# Nanobody mutations at the surface of a Paenibacillus cupin

The target is a cupin type-2 domain-containing protein from Paenibacillus.

Target sequence: MKIYRLKPEDRRSITAYGSEGAEITPILRSTTACHVAQLKLSAGGSVGLHPAVGEQVFLVLEGEGWVEGETDERVVVRSGEAAYWTNGENHQSGSDKGLTALLIEGEELIIRLSLEWSDS

Starting nanobody binder, numbered sequentially along its chain: EVQLVESGGGLVQPGGSLRLSCAASGFTFDRYFMSWVRQAPGKGLEWIGRIFTGMSTDYNPSLKSLVTISRDNSKNTLYLQMNSLRAEDTATYYCARYYPFLGFELDIWGQGTTVTVSS

Co-folded model of the target and the binder:
């Protein structure tokens, strides 16, 4: 499992077309078709332990929770942080207070965010 | 209507080879991960392997040397090549579609095609 974060230093100003006060941060690129969905966890909710099919990104949009990967080390994740799991990696997630996350599943995901943490 | 229809099953001699086909309709085939699963008479389901949208494959380690999964996205067709078949490979063979985001969950299944390996 890896943890990535949206960081202010990774933002790029948009100045074309008379744009003002606009910034962009690339999150990822897929070289193949991928699925994108929203996950909502209610307070005390979880997604139970299972192996990933394809590579998976779990980007917290709102709230906070925890994620676990193959090493079973539980990591707290908040808005603007993303967990990444490789194909076949056993993983689970949950939230005591609830969260909303963007899920991305694909065969090959090229992460553009800064790496914050890795279990190995 | 979302459908998967297997074909190419039948009687084959031990040591023989067989290619199964799975025709997909009613969904955008090239956007889904796909799997082959088999069930021997009186046994549980055995996962054979899967193929991703970019053609990478994962196999059950016990079957990896005997099988090859491929797909033709222009024909909406999934294939299973089986080689060096044995009596224990006698089973009903299913193709199935992955439900996104829930790991190994398979949501749409074909009706199956029967392979009998016998002399």
């Amino acid at each position: 499992m890896k943890i990535y974060r949206l960081k202010p230093e990774d933002r790029r100003s948009i100045t074309a077309y008379g744009s003002e006060g606009a910034e962009i941060t690339p999150i990822l690129r897929s070289t193949t078709a991928c699925h994108v969905a929203q996950l909502k966890l209610s307070a005390g909710g979880s997604v139970g332990l299972h192996p990933a099919v394809g590579e998976q990104v779990f980007l917290v949009l709102e709230g906070e929770g925890w994620v676990e990967g193959e090493t079973d080390e539980r990591v707290v994740v908040r808005s603007g942080e993303a967990a990444y799991w490789t194909n076949g990696e056993n993983h689970q997630s949950g939230s005591d207070k609830g969260l909303t996350a963007l899920l991305i599943e694909g065969e090959e995901l090229i992460i553009r965010l800064s790496l914050e943490w890795s279990d190995s | 209507e979302v459908q998967l229809v297997e074909s190419g099953g039948g009687l084959v001699q031990p040591g023989g080879s067989l290619r199964l086909s799975c025709a997909a309709s009613g969904f955008t085939f090239d956007r889904y991960f796909m799997s082959w699963v088999r069930q021997a008479p009186g046994k549980g389901l055995e996962w054979i392997g899967r193929i991703f949208t970019g053609m990478s494959t994962d196999y059950n380690p016990s079957l990896k040397s005997l099988v090859t999964i491929s797909r033709d996205n222009s024909k909406n067709t999934l294939y299973l090549q089986m080689n060096s078949l044995r009596a224990e490979d006698t089973a009903t063979y299913y193709c199935a579609r992955y439900y996104p985001f829930l790991g190994f969950e398979l949501d749409i299944w074909g009706q199956g095609t029967t392979v009998t390996v016998s002399s």

All structures and effects on binding described here are computed predictions, not measurements.

## CDR2 and the middle of CDR3

Binder Phe52 rests against target Val53, Gly54 and Glu107, while binder Pro100 meets target His35. What happens on mutating phenylalanine 52 to tyrosine and proline 100 to serine?

Predicted affinity is lower, so the starting design remains the incumbent, the best design so far. The candidate has no reliable placement on the target, and the two mutations' effects cannot be separated.

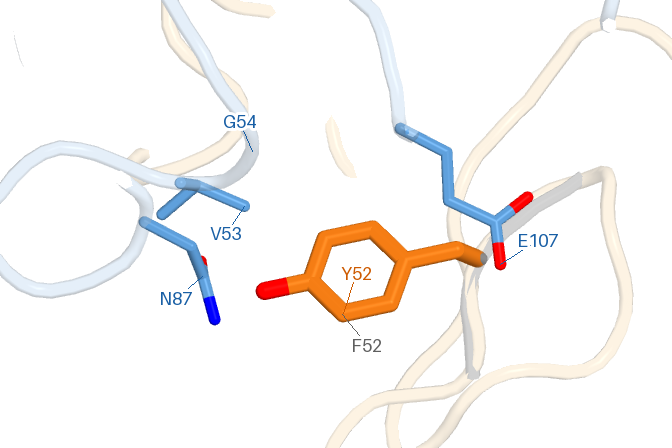
Phenylalanine 52 to tyrosine, overlaid on the earlier pose near target Val53, Gly54, Asn87 and Glu107, with the old side chain gray, the new one orange and target residues blue. Here and below, any dashes link polar atoms that lie close in one sampled model; the text follows the consensus of the predictions, so the two can differ.

In CDR3, binder Phe101 lies across target strand residues His35, Val36, Ala37, Leu103, Ile104 and Glu105, with a backbone hydrogen bond to the last. How does phenylalanine 101 to tryptophan fare?

It underperforms in silico, and its new contacts are uncertain. A site that closely surrounds a single ring may lack room for tryptophan's fused pair.

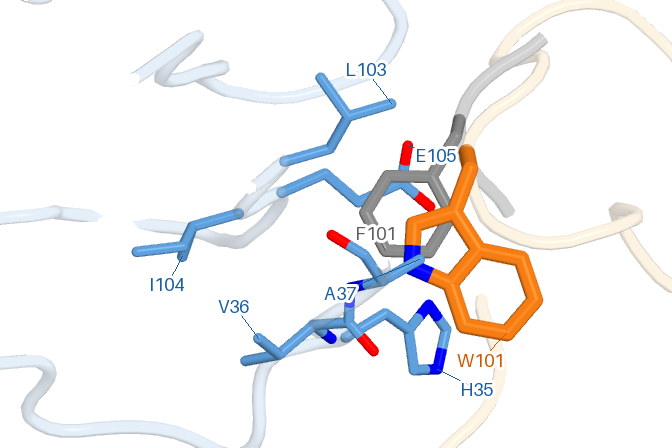
Phenylalanine 101 to tryptophan, among target His35, Val36, Ala37, Leu103, Ile104 and Glu105.

The backbone of binder Gly54, in CDR2, hydrogen-bonds to target Glu107. What if glycine 54 to aspartate is combined with phenylalanine 101 to aspartate, at the strand contact?

The pair is expected to reduce affinity. No dependable structure emerges, but either mutation could be costly: each brings negative charge near a target glutamate, and the second also removes a broad hydrophobic surface.

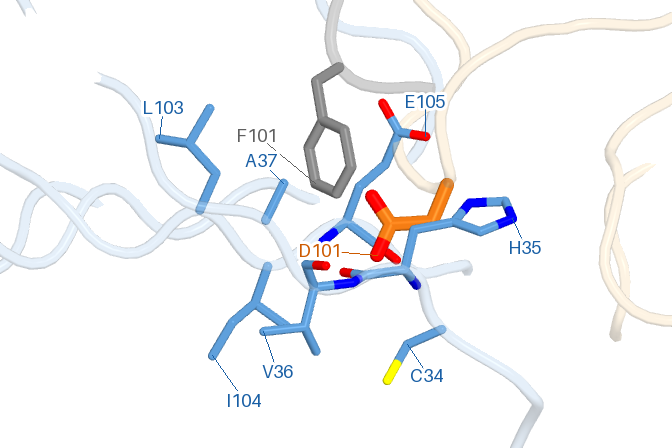
Phenylalanine 101 to aspartate, overlaid on the earlier pose near target His35, Ala37, Leu103 and Glu105.

## Around target Val53 and His35

Binder Tyr98, in CDR3, leans on Val53 in a target loop. What follows from tyrosine 98 to aspartate together with glycine 54 to alanine, at the backbone link to target Glu107?

The result is a predicted loss, with the binding geometry unresolved. Aspartate is a poor partner for valine, and alanine restricts backbone shapes that glycine allows, so either could contribute.

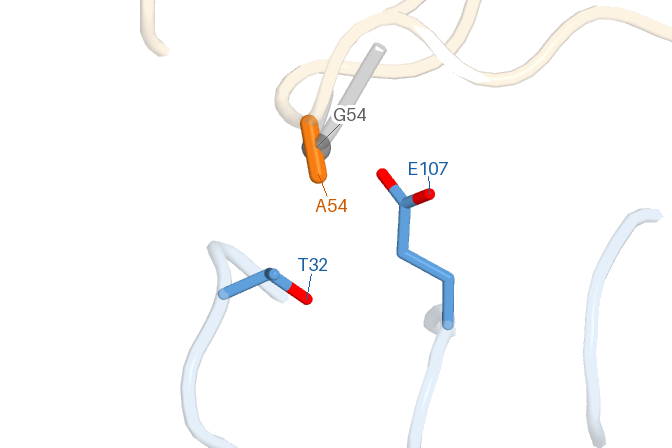
Glycine 54 to alanine, beside target Thr32 and Glu107.

Binder Arg50 reaches target Val53 from CDR2. What does arginine 50 to tyrosine do?

This candidate has lower predicted affinity and cannot be positioned with confidence. Arginine's flexible hydrocarbon stem may fit against the valine in a way that a rigid ring cannot.

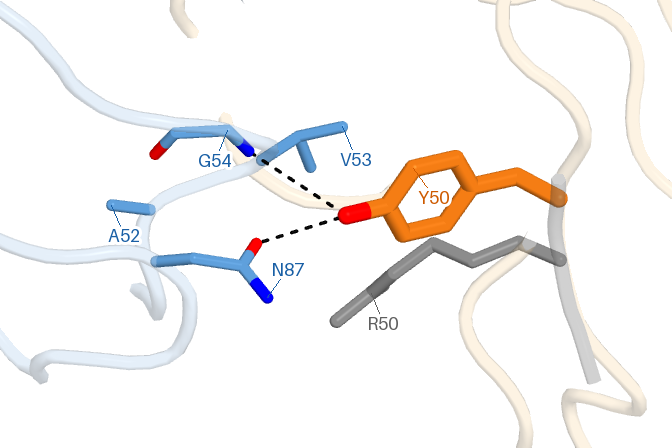
Arginine 50 to tyrosine, near target Ala52, Val53, Gly54 and Asn87.

Binder Pro100 sits against the ring of target His35. How does proline 100 to histidine compare with the incumbent?

In silico it underperforms, leaving no trustworthy picture of its contacts. Proline's compact ring and constrained backbone may help shape CDR3, which would also fit the earlier serine candidate.

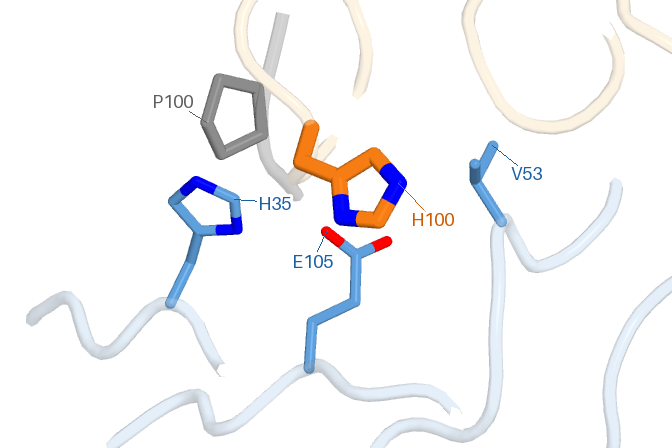
Proline 100 to histidine, near target His35, Val53 and Glu105.

In CDR1, binder Phe33 touches target Val53, Glu105 and Gly106, sharing the valine with binder Tyr98. What comes of phenylalanine 33 to tyrosine plus tyrosine 98 to phenylalanine?

Adding a hydroxyl to one ring and removing it from the other brings a predicted loss. The modelled complex is too uncertain to show which mutation matters, or why.

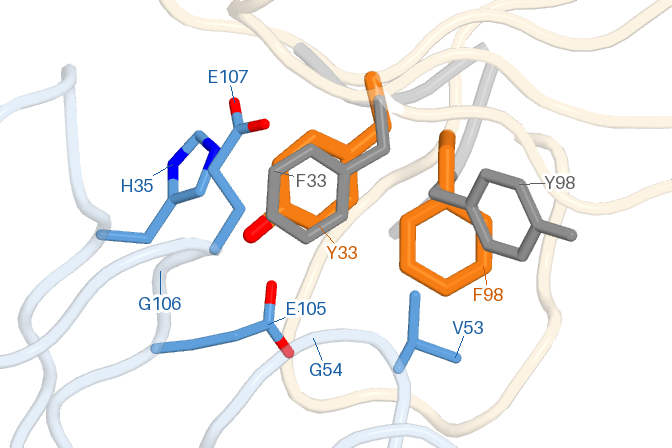
Phenylalanine 33 to tyrosine and tyrosine 98 to phenylalanine, near target His35, Val53, Glu105 and Gly106.

Binder Phe52 covers target loop residues Val53, Gly54 and Glu107. What is the effect of phenylalanine 52 to tryptophan?

It is expected to reduce affinity, and the starting design is still the incumbent. The larger ring might crowd these loops, though no reliable arrangement is available to confirm that.

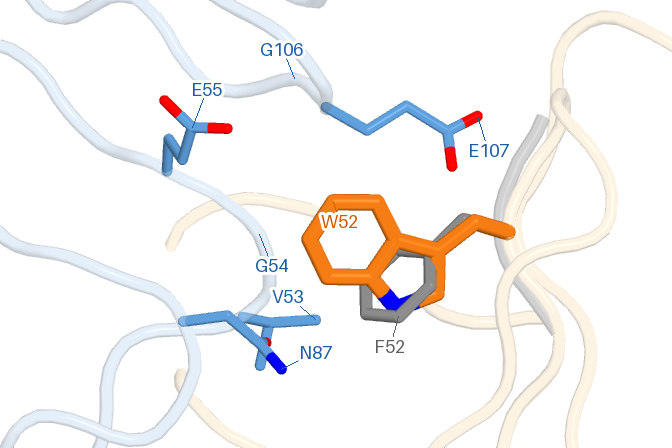
Phenylalanine 52 to tryptophan, near target Val53, Gly54, Asn87 and Glu107.

Farther along CDR3, binder Phe104 contacts target Pro51. How does phenylalanine 104 to proline turn out?

Predicted affinity is higher, and this candidate becomes the incumbent. Binder Pro104 keeps the Pro51 contact and also reaches target Val53. Elsewhere, binder Phe33 gains target Gly54, while binder Ser56 stops packing against target Glu107 but stays hydrogen-bonded to it. Proline may stiffen the loop while fitting this nonpolar patch more closely.

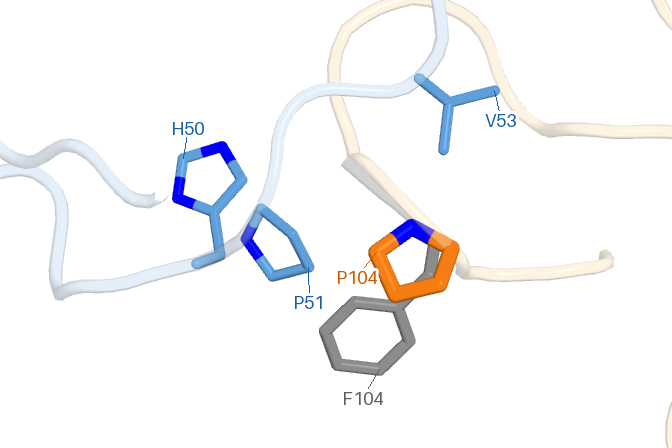
Phenylalanine 104 to proline, beside target His50, Pro51 and Val53.

## The CDR1 and CDR2 side

Binder Met55, in CDR2, only grazes target Glu107. What happens with methionine 55 to glycine?

There is a large predicted gain, and the mutation joins Pro104 in the incumbent. Binder Gly55 likewise makes scant contact with Glu107, and binder Thr53 loses its packing against target Ala33, so contacts do not explain the gain. Glycine may ease the turn between binder Gly54 and Ser56, which both hydrogen-bond to that glutamate.

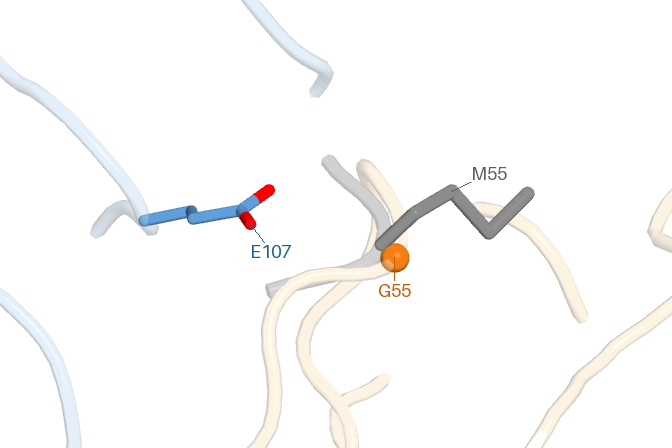
Methionine 55 to glycine, beside target Glu107.

In the incumbent, binder Tyr32 of CDR1 lies against target His35. What does tyrosine 32 to glutamine bring?

Predicted affinity is much lower. Binder Gln32 has no persistent contact with the target, and neighbouring Phe33 loses touch with target Gly54. The tyrosine probably both covers the histidine and helps position CDR1.

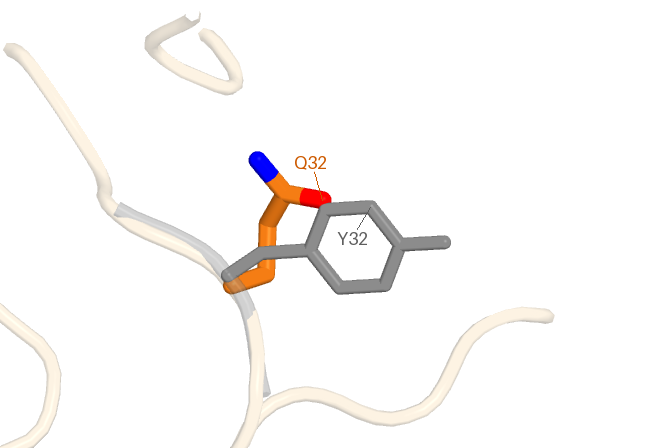
Tyrosine 32 to glutamine, with the old binder overlaid on the new pose and no target residue near enough to draw.

Binder Phe52 still meets target Val53, Gly54 and Glu107. How does phenylalanine 52 to tyrosine fare as the only change to this incumbent?

The candidate underperforms in silico. Binder Tyr52 retains those contacts and adds a hydrogen bond to target Asn87, so the contacts give no clear reason. Fitting the hydroxyl in and stripping away its water may cost more than the bond returns. Tryptophan, too, added bulk and a polar group here.

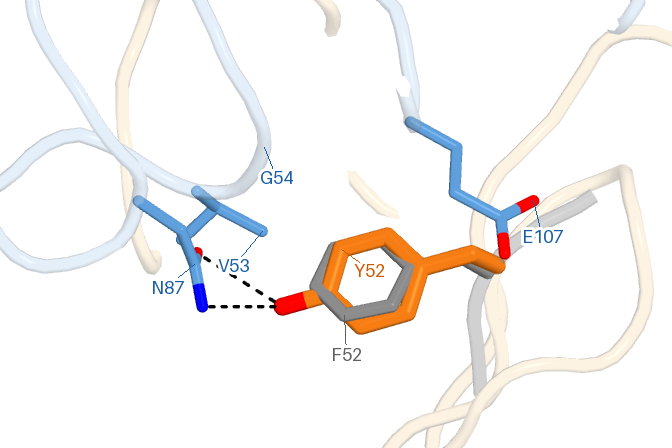
Phenylalanine 52 to tyrosine, among target Val53, Gly54, Asn87 and Glu107.

Binder Arg31, in CDR1, makes a backbone hydrogen bond to target His35, whereas binder Tyr99, in CDR3, has no lasting target contact. What results from arginine 31 to aspartate with tyrosine 99 to alanine?

Together they are expected to enhance affinity, and both pass into the incumbent. Binder Asp31 merely brushes target Ala33 and His35, without the old bond, and binder Ala99 stays unengaged. Binder Thr53 also loses its hydrogen bond to the backbone of target Ala33. These contacts cannot account for the gain; altered charge or loop shape might, but neither mutation can be credited alone.

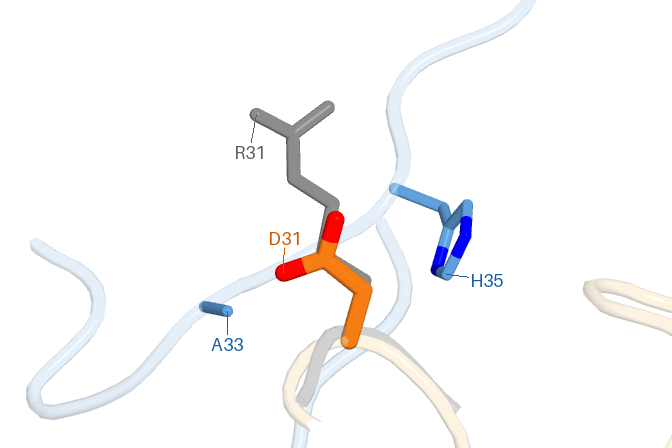
Arginine 31 to aspartate, near target Ala33 and His35.

Binder Tyr32 covers target His35, and binder Arg50 flanks target Val53. What about tyrosine 32 to phenylalanine combined with arginine 50 to glutamate?

A large predicted loss follows, with no convincing bound arrangement. Shortening the side chain and reversing its charge beside the valine is a plausible cause, but the missing tyrosine hydroxyl could matter too.

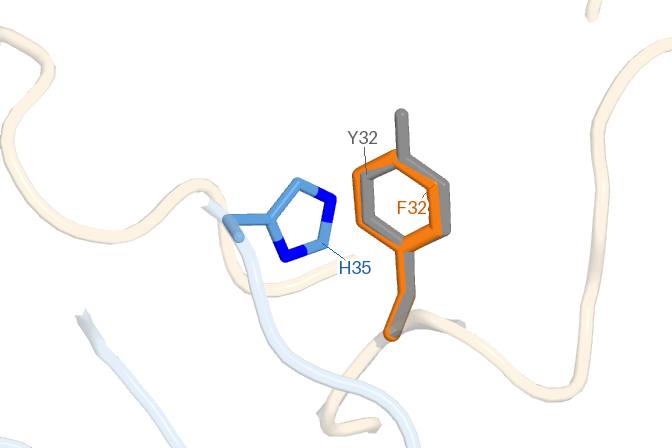
Tyrosine 32 to phenylalanine, overlaid on the earlier pose beside target His35.

## CDR3 and neighbouring contacts

Binder Pro100 continues to rest on target His35. How does the design respond to proline 100 to glycine?

Predicted affinity falls sharply. Binder Gly100 loses the histidine contact and only skims target Glu105, although binder Thr53 regains its bond to the backbone of target Ala33. As with serine and histidine, the likely cost is losing proline's fit and its restraint on the backbone next to binder Phe101.

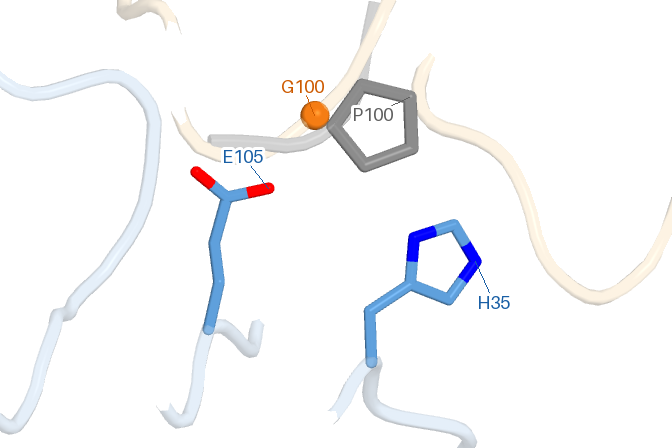
Proline 100 to glycine, near target His35 and Glu105.

Binder Ser56 hydrogen-bonds to target Glu107 through backbone and side chain, while binder Gly103, in CDR3, lightly touches target His50, Pro51 and Val53. What do serine 56 to asparagine and glycine 103 to phenylalanine do together?

They are expected to reduce affinity greatly. Binder Asn56 keeps the bonds and packs against Glu107, and binder Phe103 settles on target His50. However, binder Tyr32 loses target His35, and binder Phe33 loses target Gly54. Added bulk at either site may shift CDR1 out of place.

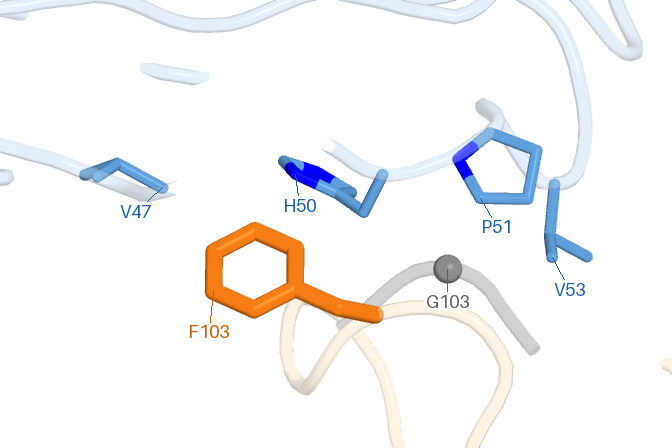
Glycine 103 to phenylalanine, near target Val47, His50, Pro51 and Val53.

Binder Phe33 now spans target Val53, Gly54, Glu105, Gly106 and Glu107. What is the outcome of phenylalanine 33 to isoleucine?

This mutation gives a predicted loss. Binder Ile33 holds only target Val53. Hydrophobicity alone seems insufficient, since the branched side chain lacks the reach and flat face of the ring.

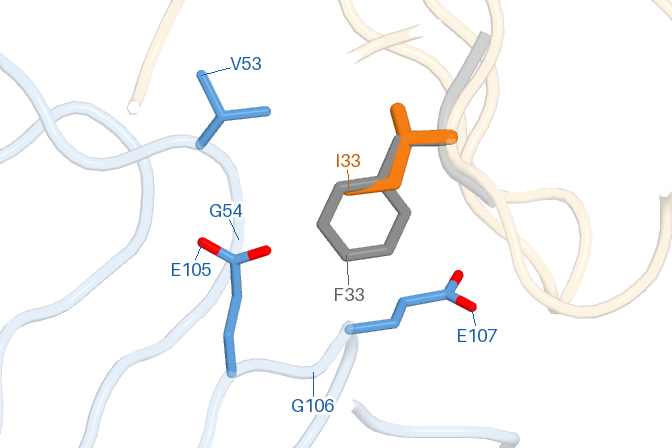
Phenylalanine 33 to isoleucine, near target Val53, Gly54, Glu105, Gly106 and Glu107.

Binder Phe101 lies on the target strands carrying His35 and Glu105, while binder Gly103 skirts target His50, Pro51 and Val53. How does phenylalanine 101 to tryptophan fare alongside glycine 103 to proline?

The candidate underperforms in silico by a wide margin. Binder Trp101 gives up the strand packing and hydrogen bond, scarcely reaching target Glu105. Binder Pro103 and Pro104 now meet target His50, binder Leu102 meets target Leu103, and binder Ser56 packs against target Glu107. Meanwhile, binder Phe33 loses target Gly54 and Glu107, and binder Pro104 loses target Pro51. Either mutation may have rearranged CDR3, trading central contacts for less useful ones.

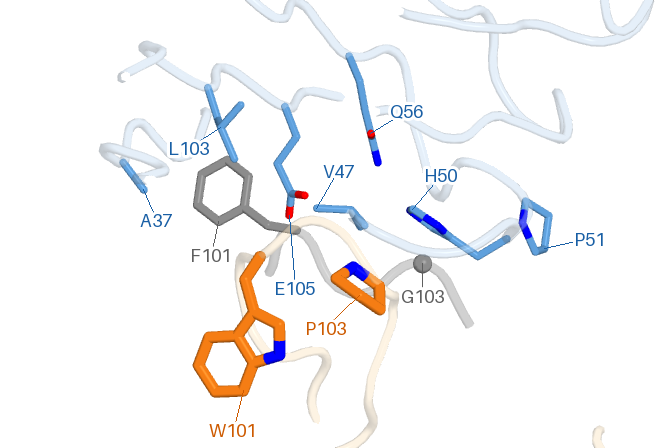
Phenylalanine 101 to tryptophan and glycine 103 to proline, near target Ala37, His50, Pro51, Leu103 and Glu105.

## The whole interface

The best design in the series carries arginine 31 to aspartate, methionine 55 to glycine, tyrosine 99 to alanine and phenylalanine 104 to proline. Its predicted affinity is far higher than the starting design's, and its interface is modelled with confidence.

Final sequence: EVQLVESGGGLVQPGGSLRLSCAASGFTFDDYFMSWVRQAPGKGLEWIGRIFTGGSTDYNPSLKSLVTISRDNSKNTLYLQMNSLRAEDTATYYCARYAPFLGPELDIWGQGTTVTVSS

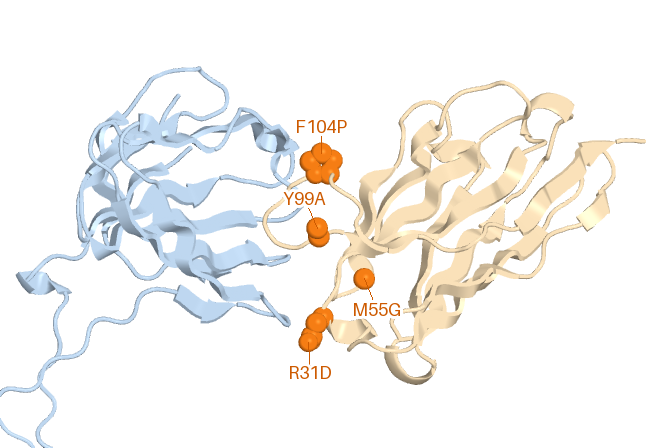
The final complex, with the target pale blue, the binder pale orange and side chains that differ from the start as orange spheres.

The predictions favor phenylalanine at binder position 101, lying across the target strands, and at binder positions 33 and 52, bridging target Val53 and Glu107. Binder Arg50, Tyr98 and a compact Pro104 complete the packing around that valine, while binder Tyr32 and a rigid Pro100 cover target His35.

CDR2 supplies polar contacts in the favored design: binder Gly54 and Ser56 bond to target Glu107, binder Thr53 to target Thr32, and binder Asp58 to target Asn87. Positions with little contact also matter, with glycine preferred at binder position 55, and binder Asp31 and Ala99 favored as a pair.

The predictions disfavor enlarging the binder's rings at 52 or 101, removing those at 32 or 33, and replacing Arg50 or Pro100. Replacing binder Gly54 or Gly103 also looks risky, though both were changed only alongside other mutations. An extra contact does not ensure a predicted gain, especially when it comes at the expense of the central packing.